# Design review: a minibinder for GTP cyclohydrolase 1 feedback regulatory protein

Target sequence: MPYVLISTLIRLEIGPTIVGDEHSDVALMKELGATLHHRAGNPFKEWSVEDPPRIVLDKLEVLGYKLVGTTGIGQTAIWTLHKP

Starting binder sequence: SERELREILARLRRTLREIRRRARGADALELLIVGHAVRMAARHGQDALEAARREFPGSPLGPELERVIEEYHRLSAELFRAYAEREARERNS

Predicted starting complex, target first:
């Protein structure tokens, strides 16, 4: 199931954008220019880029991903994309 | 300010309840989405905890943030397991 979720914590116009987790496709993460981080105090890893969400969405469109939907949960905006 | 950090704590508690509600009856895609939201909220919480420890070390704010972050970590693990179980069923159908 090739769903990709990206999200931002605060504002849509600035980065960083979270683009993956420890189970994400590493080749895709590298194509997005993402780096893997393990924040002290959290038991999970995440991939992030400095690009804002708009730029990440543009890159994903070039790679063949289509936007499926957007939602907000708490302070987090989340975009869900799928590559057929 | 300490007031701002307390507002973040209140939001983390509300968001936790919202995620738990959405997770009940969620399909695989919804579980993935709410699981991602849990991790993002835990990140916000960790930032707030570090600020609380640095700026207001005698306040109960730090321990309160620690407890809610721990709930997010437990929920993250639960949602990931639920997602993985549904993925396995979908592959087999």
């Amino acid at each position: 199931m090739p769903y990709v979720l990206i999200s931002t914590l605060i504002r849509l116009e600035i980065g960083p954008t979270i683009v993956g987790d420890e189970h994400s496709d590493v080749a895709l993460m590298k194509e997005l220019g993402a780096t893997l981080h393990h924040r002290a105090g959290n038991p999970f890893k995440e991939w992030s880029v400095e690009d804002p969400p708009r730029i990440v969405l543009d890159k994903l469109e070039v790679l063949g991903y289509k936007l499926v939907g957007t939602t907000g949960i708490g302070q987090t905006a989340i975009w869900t994309l799928h590559k057929p | 300010s300490e007031r701002e950090l307390r507002e973040i704590l209140a939001r983390l508690r509300r968001t936790l309840r919202e995620i738990r509600r959405r997770a009940r009856g969620a399909d695989a895609l919804e579980l993935l989405i709410v699981g991602h939201a849990v991790r993002m909220a835990a990140r916000h919480g960790q930032d707030a905890l570090e600020a609380a420890r640095r700026e207001f070390p005698g306040s109960p704010l730090g321990p309160e943030l620690e407890r809610v972050i721990e709930e997010y970590h437990r929920l993250s693990a639960e949602l990931f397991r639920a997602y993985a179980e549904r993925e396995a069923r979908e592959r087999n159908s």

All structures and outcomes here were computed, not measured in an assay.

## 1. H44M

Binder H44, on helix 2, only grazed target L9. The H44M variant was predicted to bind about as well as the starting design, which remained the incumbent. The methionine lay against target Q75 and binder E18 met target I73, with no evident net benefit.

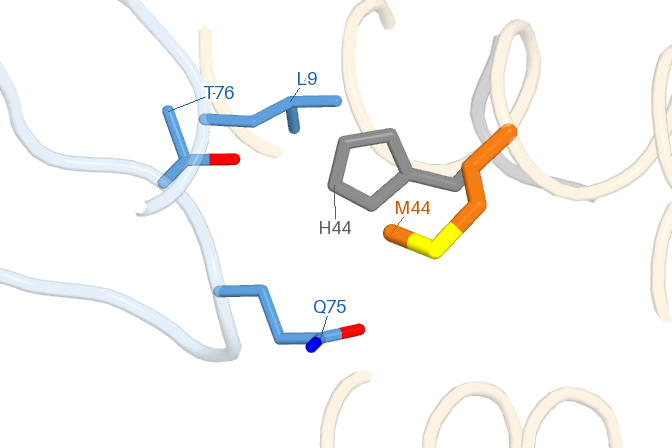
H44M near target L9, Q75 and T76, with the old side chain gray, the new one orange and target residues blue. Dashes in these pictures mark polar contacts in a single prediction; some don't hold up in repeat predictions, and the text doesn't count them.

## 2. R22S+R43F

Binder R22, on helix 1, rested on target I73, while R43, on helix 2, formed a salt bridge with target E46. Taking on both changes brought a predicted loss of binding, and neither was kept. The complex could not be modelled reliably. Losing the salt bridge may have mattered, but neither change was tried alone.

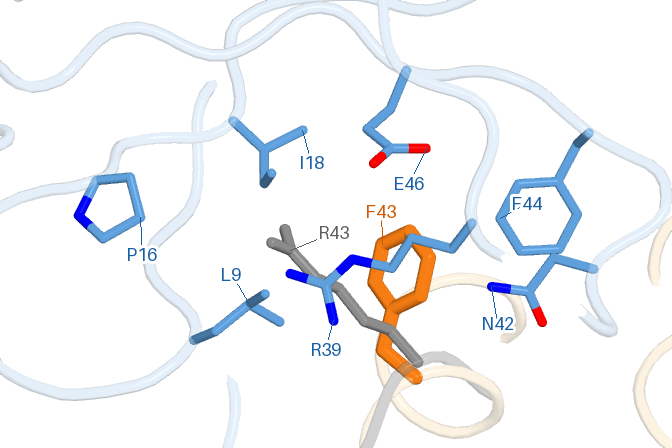
R43F with nearby target residues, including I18, F44 and E46.

## 3. L29G

Binder L29, on helix 2, packed against target Y3. The computed effect of L29G was detrimental, so the leucine stayed. No dependable binding arrangement emerged. Glycine removes a hydrophobic side chain and tends to loosen helices, either of which could explain the result.

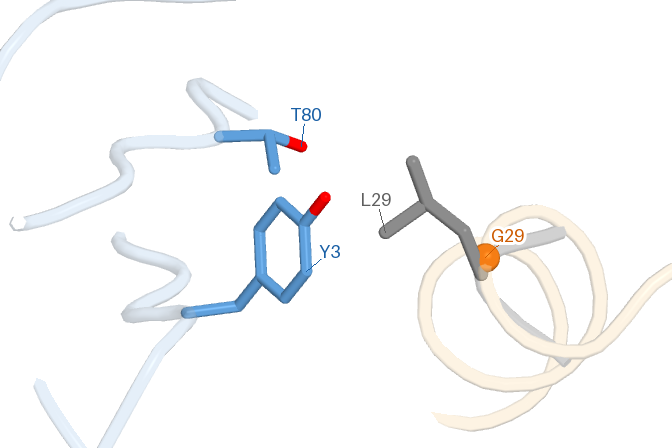
L29G beside target Y3 and T80.

## 4. I33R

Binder I33, on helix 2, made only glancing contact with target strand residues L5, T71, I73, I78 and T80. The I33R variant was predicted to bind more avidly and became the incumbent. The arginine lay against target L5 and I78 and hydrogen-bonded to T80, while helix 1 gained hydrogen bonds to target G74 and Q75. A long aliphatic stem with a polar tip probably suited this mixed surface.

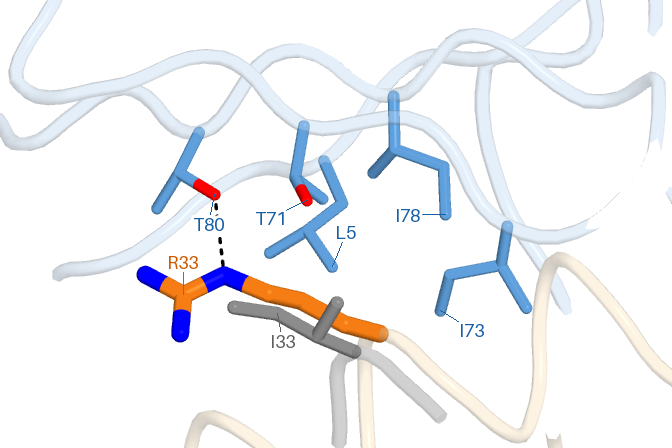
I33R among target L5, T71, I73, I78 and T80.

## 5. A42Q

Binder A42, on helix 2, sat against target loop residue F44. Adopting A42Q meant an expected loss of binding, and the alanine was retained. Glutamine still touched F44, but salt bridges from binder R39 to target E46 and from binder E50 to target R39 disappeared. The extra bulk may have disturbed the fit around this loop.

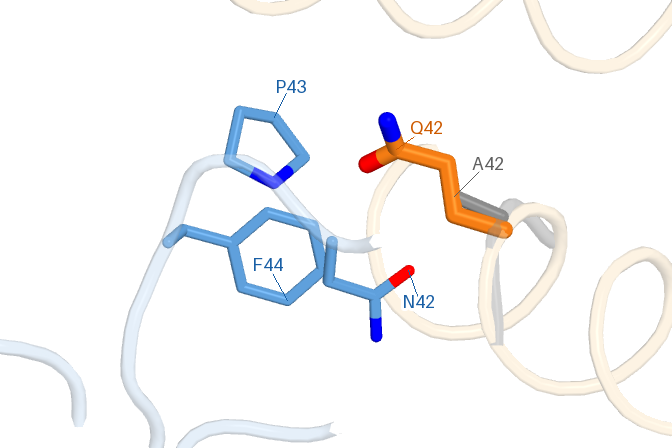
A42Q beside target N42, P43 and F44.

## 6. L32M

Binder L32, on helix 2, contacted target L5. The predicted effect of L32M was favorable, and it was carried forward. Methionine preserved that contact, and farther along the helix binder Q46 gained hydrogen bonds to target R39, G41 and N42. The more flexible side chain may have let the helix settle against the target.

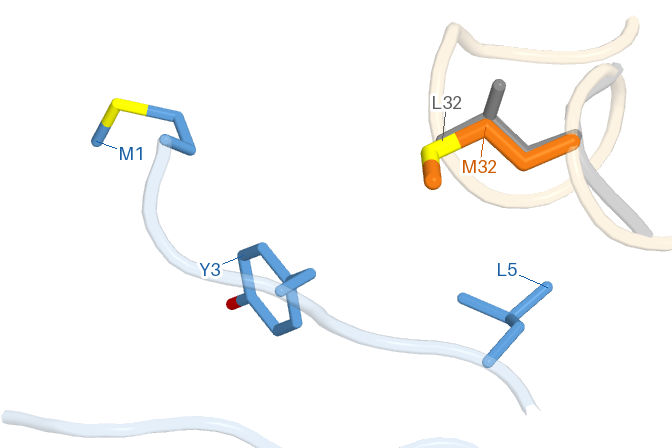
L32M near target M1, Y3 and L5.

## 7. R11E+H44Q

Binder R11, on helix 1, leaned on target Q75, while binder H44 had no persistent partner in the incumbent. The R11E+H44Q variant was expected to bind more avidly, and both changes were kept. E11 stayed against target Q75, and Q44 packed against target L9. The added packing or the shift in charge could have helped, but their contributions were not separated.

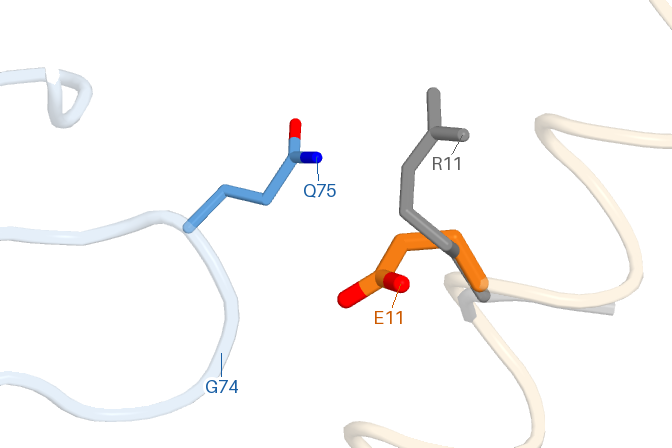
R11E beside target G74 and Q75.

## 8. E11N

Binder E11 lay against target Q75. Switching to asparagine left predicted binding essentially unchanged, so the glutamate stayed. N11 only brushed Q75, suggesting that neither close packing nor a negative charge was essential here.

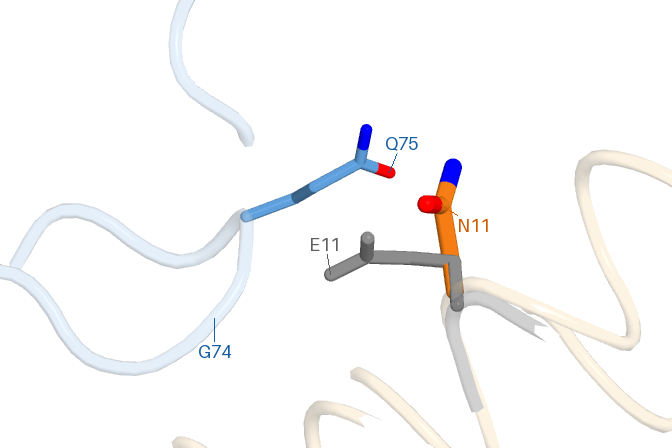
E11N beside target G74 and Q75.

## 9. R33S+V34M

Binder R33 engaged target L5, I78 and T80, while its helix neighbor V34 skimmed target I73. The modelled effect of R33S+V34M was strongly detrimental, and the pair was dropped. Serine retained only the I78 contact, methionine still scarcely reached I73, and binder E18 and R22 lost their packing there. Removing the arginine's reach and hydrogen bond was a plausible cause, although V34M may have contributed.

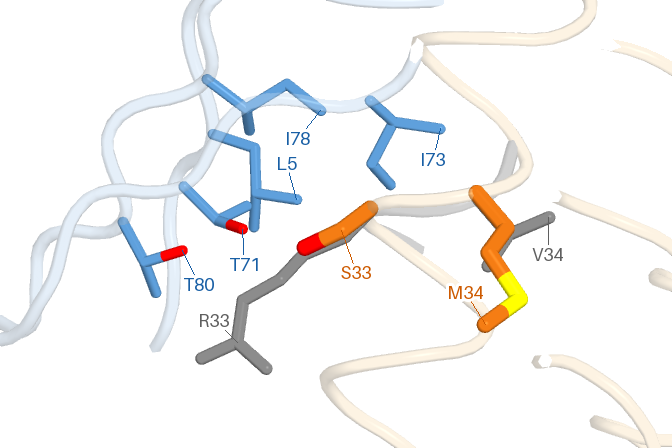
R33S+V34M among target L5, T71, I73, I78 and T80.

## 10. A37L+Q46S

On helix 2, binder A37 sat against target I73, and Q46 hydrogen-bonded to target loop residues R39, G41 and N42. Introducing both changes produced a large predicted loss of binding, and the incumbent stood. The binder could not be placed with confidence. Leucine may have crowded I73, serine may have fallen short of the loop, or both.

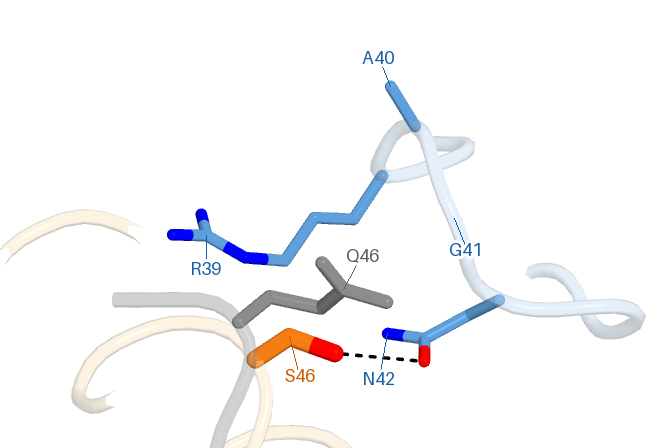
Q46S beside target R39, A40, G41 and N42.

## 11. R33F

Binder R33 combined packing against target L5 and I78 with a hydrogen bond to T80. The computed effect of R33F was severely detrimental, so the arginine remained. The ring contacted target G69, T70, T71, I78 and T80 but left L5, and binder L29 moved from target Y3 to V68. Aromatic packing apparently could not replace the arginine's shape and polar tip.

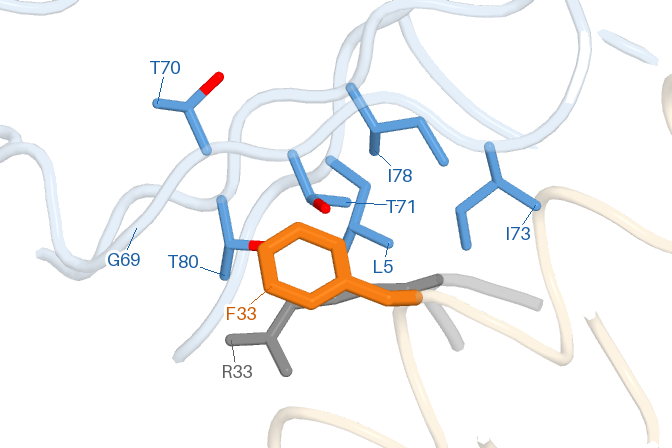
R33F among target residues including L5, G69, T71, I78 and T80.

## 12. R22T+H36M

Binder R22 touched target I73 and hydrogen-bonded to T71 and the G72 backbone. Binder H36, on helix 2, covered target L5, I6, S7 and I78, hydrogen-bonding to S7. The R22T+H36M variant was predicted to bind far less avidly and was discarded. Threonine made no lasting contact, while methionine kept the packing and added target I18 but lacked the S7 bond. Lost hydrogen bonds at either position could explain the decline.

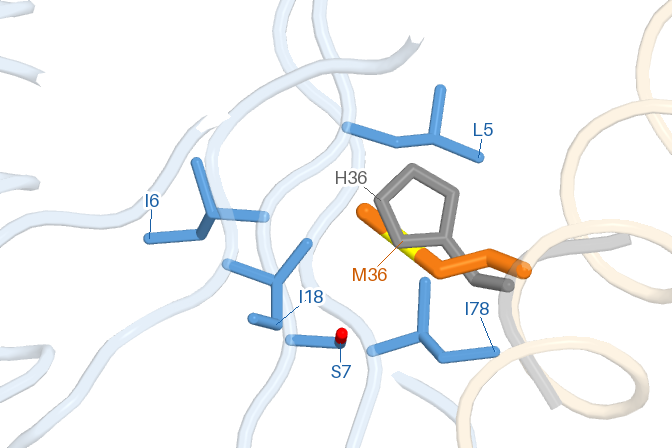
H36M among target L5, I6, S7, I18 and I78.

## 13. I19V+A42L

Binder I19, on helix 1, contacted target I73, and binder A42 contacted target F44. Together the changes led to a modelled loss of binding and were not kept. Valine hardly reached I73, leucine stayed on F44, and binder R39 lost its salt bridge to target D21. Bulk at position 42 may have hurt, as suspected for A42Q, but so may the shorter valine.

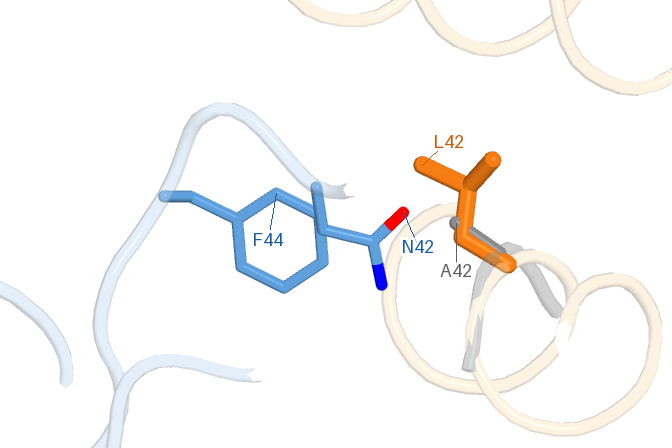
A42L beside target N42 and F44.

## 14. R39K+M40L

On helix 2, binder R39 rested on target F44 and formed salt bridges with D21 and E46, while binder M40 touched target T8, L9 and T76. The predicted effect of R39K+M40L was highly detrimental, leaving the incumbent in place. Lysine paired with target E22 instead, leucine traded target L9 for S7 and I18, and binder Q44 also lost L9. Preserving charge and hydrophobicity seemed insufficient when side-chain shapes changed.

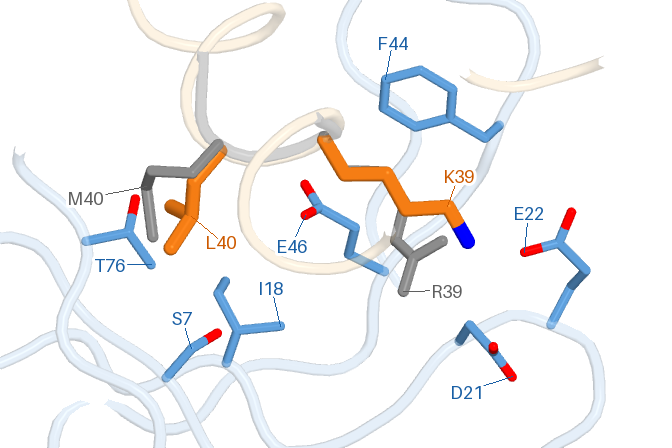
R39K+M40L near target residues including S7, I18, D21, E22 and E46.

## 15. A37M

Binder A37 placed its methyl group against target I73. The A37M variant was expected to bind far less avidly and was set aside. No reliable complex was obtained, as with A37L+Q46S. This single change suggested that there was little room for a larger side chain.

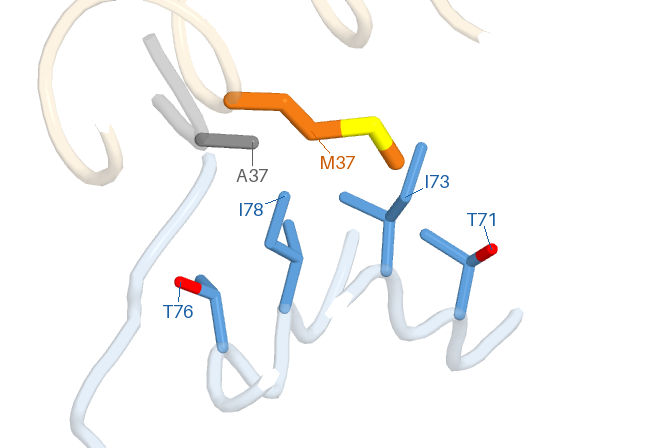
A37M among target T71, I73, T76 and I78.

## 16. R39W

Binder R39 bridged target D21 and E46 while lying against F44. Substituting tryptophan caused a large computed loss of binding, so the arginine stayed. The ring touched target I18 and D21 but could form no salt bridges, and binder A42 and Q46 lost contacts with the target loop. Together with the lysine design, this pointed to a preference for arginine's broad, charged tip.

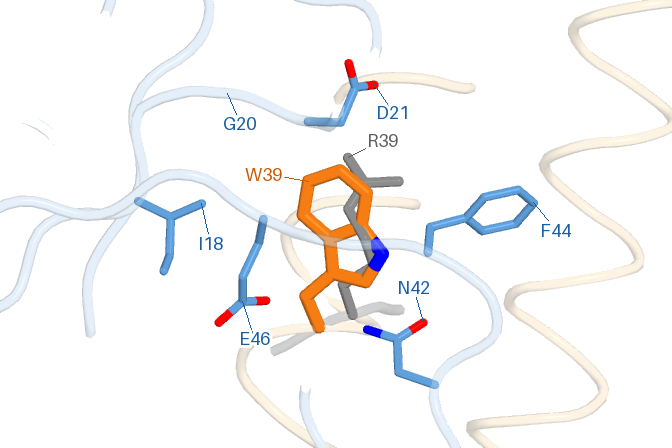
R39W near target residues including I18, D21, F44 and E46.

## 17. A28P+F80E

Binder A28, early in helix 2, grazed target M1, and binder F80, on helix 3, lay against target H23. The predicted effect of A28P+F80E was favorable, and both were kept. Proline had no consistent target contact. Glutamate kept the H23 packing and added a hydrogen bond, and binder Y83 also met H23. The new bond, a stiffer start to helix 2, or both may have helped.

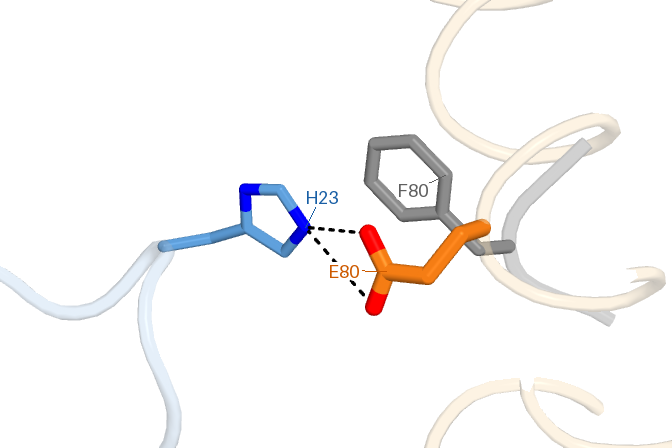
F80E beside target H23.

## The best design and what the predictions favor

The last incumbent was the best overall. It carried R11E+A28P+L32M+I33R+H44Q+F80E, had a confidently modelled interface, and was predicted to bind far better than the starting design.

Final binder sequence: SERELREILAELRRTLREIRRRARGADPLELMRVGHAVRMAARQGQDALEAARREFPGSPLGPELERVIEEYHRLSAELERAYAEREARERNS

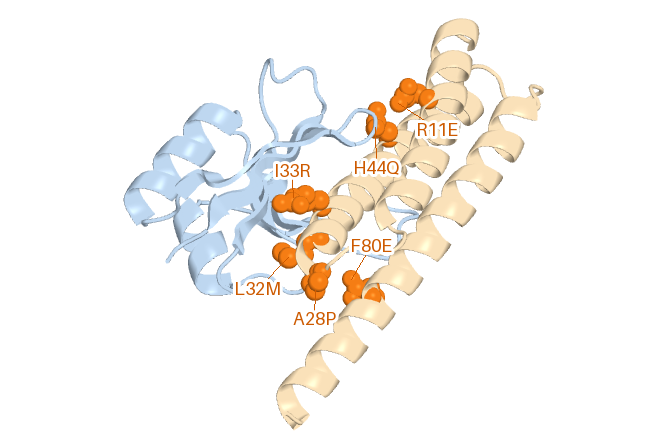
The final complex, with the target pale blue, the binder pale orange and side chains that differ from the start as orange spheres.

Binder helix 2 carried most of the interface. The predictions favored arginine at position 33, lying across target L5 and I78 to reach T80, and at position 39, pairing with target D21 and E46. They also favored methionine at 32 against target L5, and small alanines at 37 and 42 against target I73 and F44.

Other preferences rested on paired changes and were less certain. These included hydrogen bonds from binder R22 to target T71 and G72, H36 to target S7, Q46 to the target loop around G41, and E80 to target H23. The same caution applied to binder I19 on target I73, M40 and Q44 on target L9, and the salt bridge from R43 to target E46. Binder position 11 accepted either glutamate or asparagine.

The predictions argued against aromatic rings at binder positions 33 and 39, added bulk at 37 and 42, and glycine in place of L29, which covered target Y3.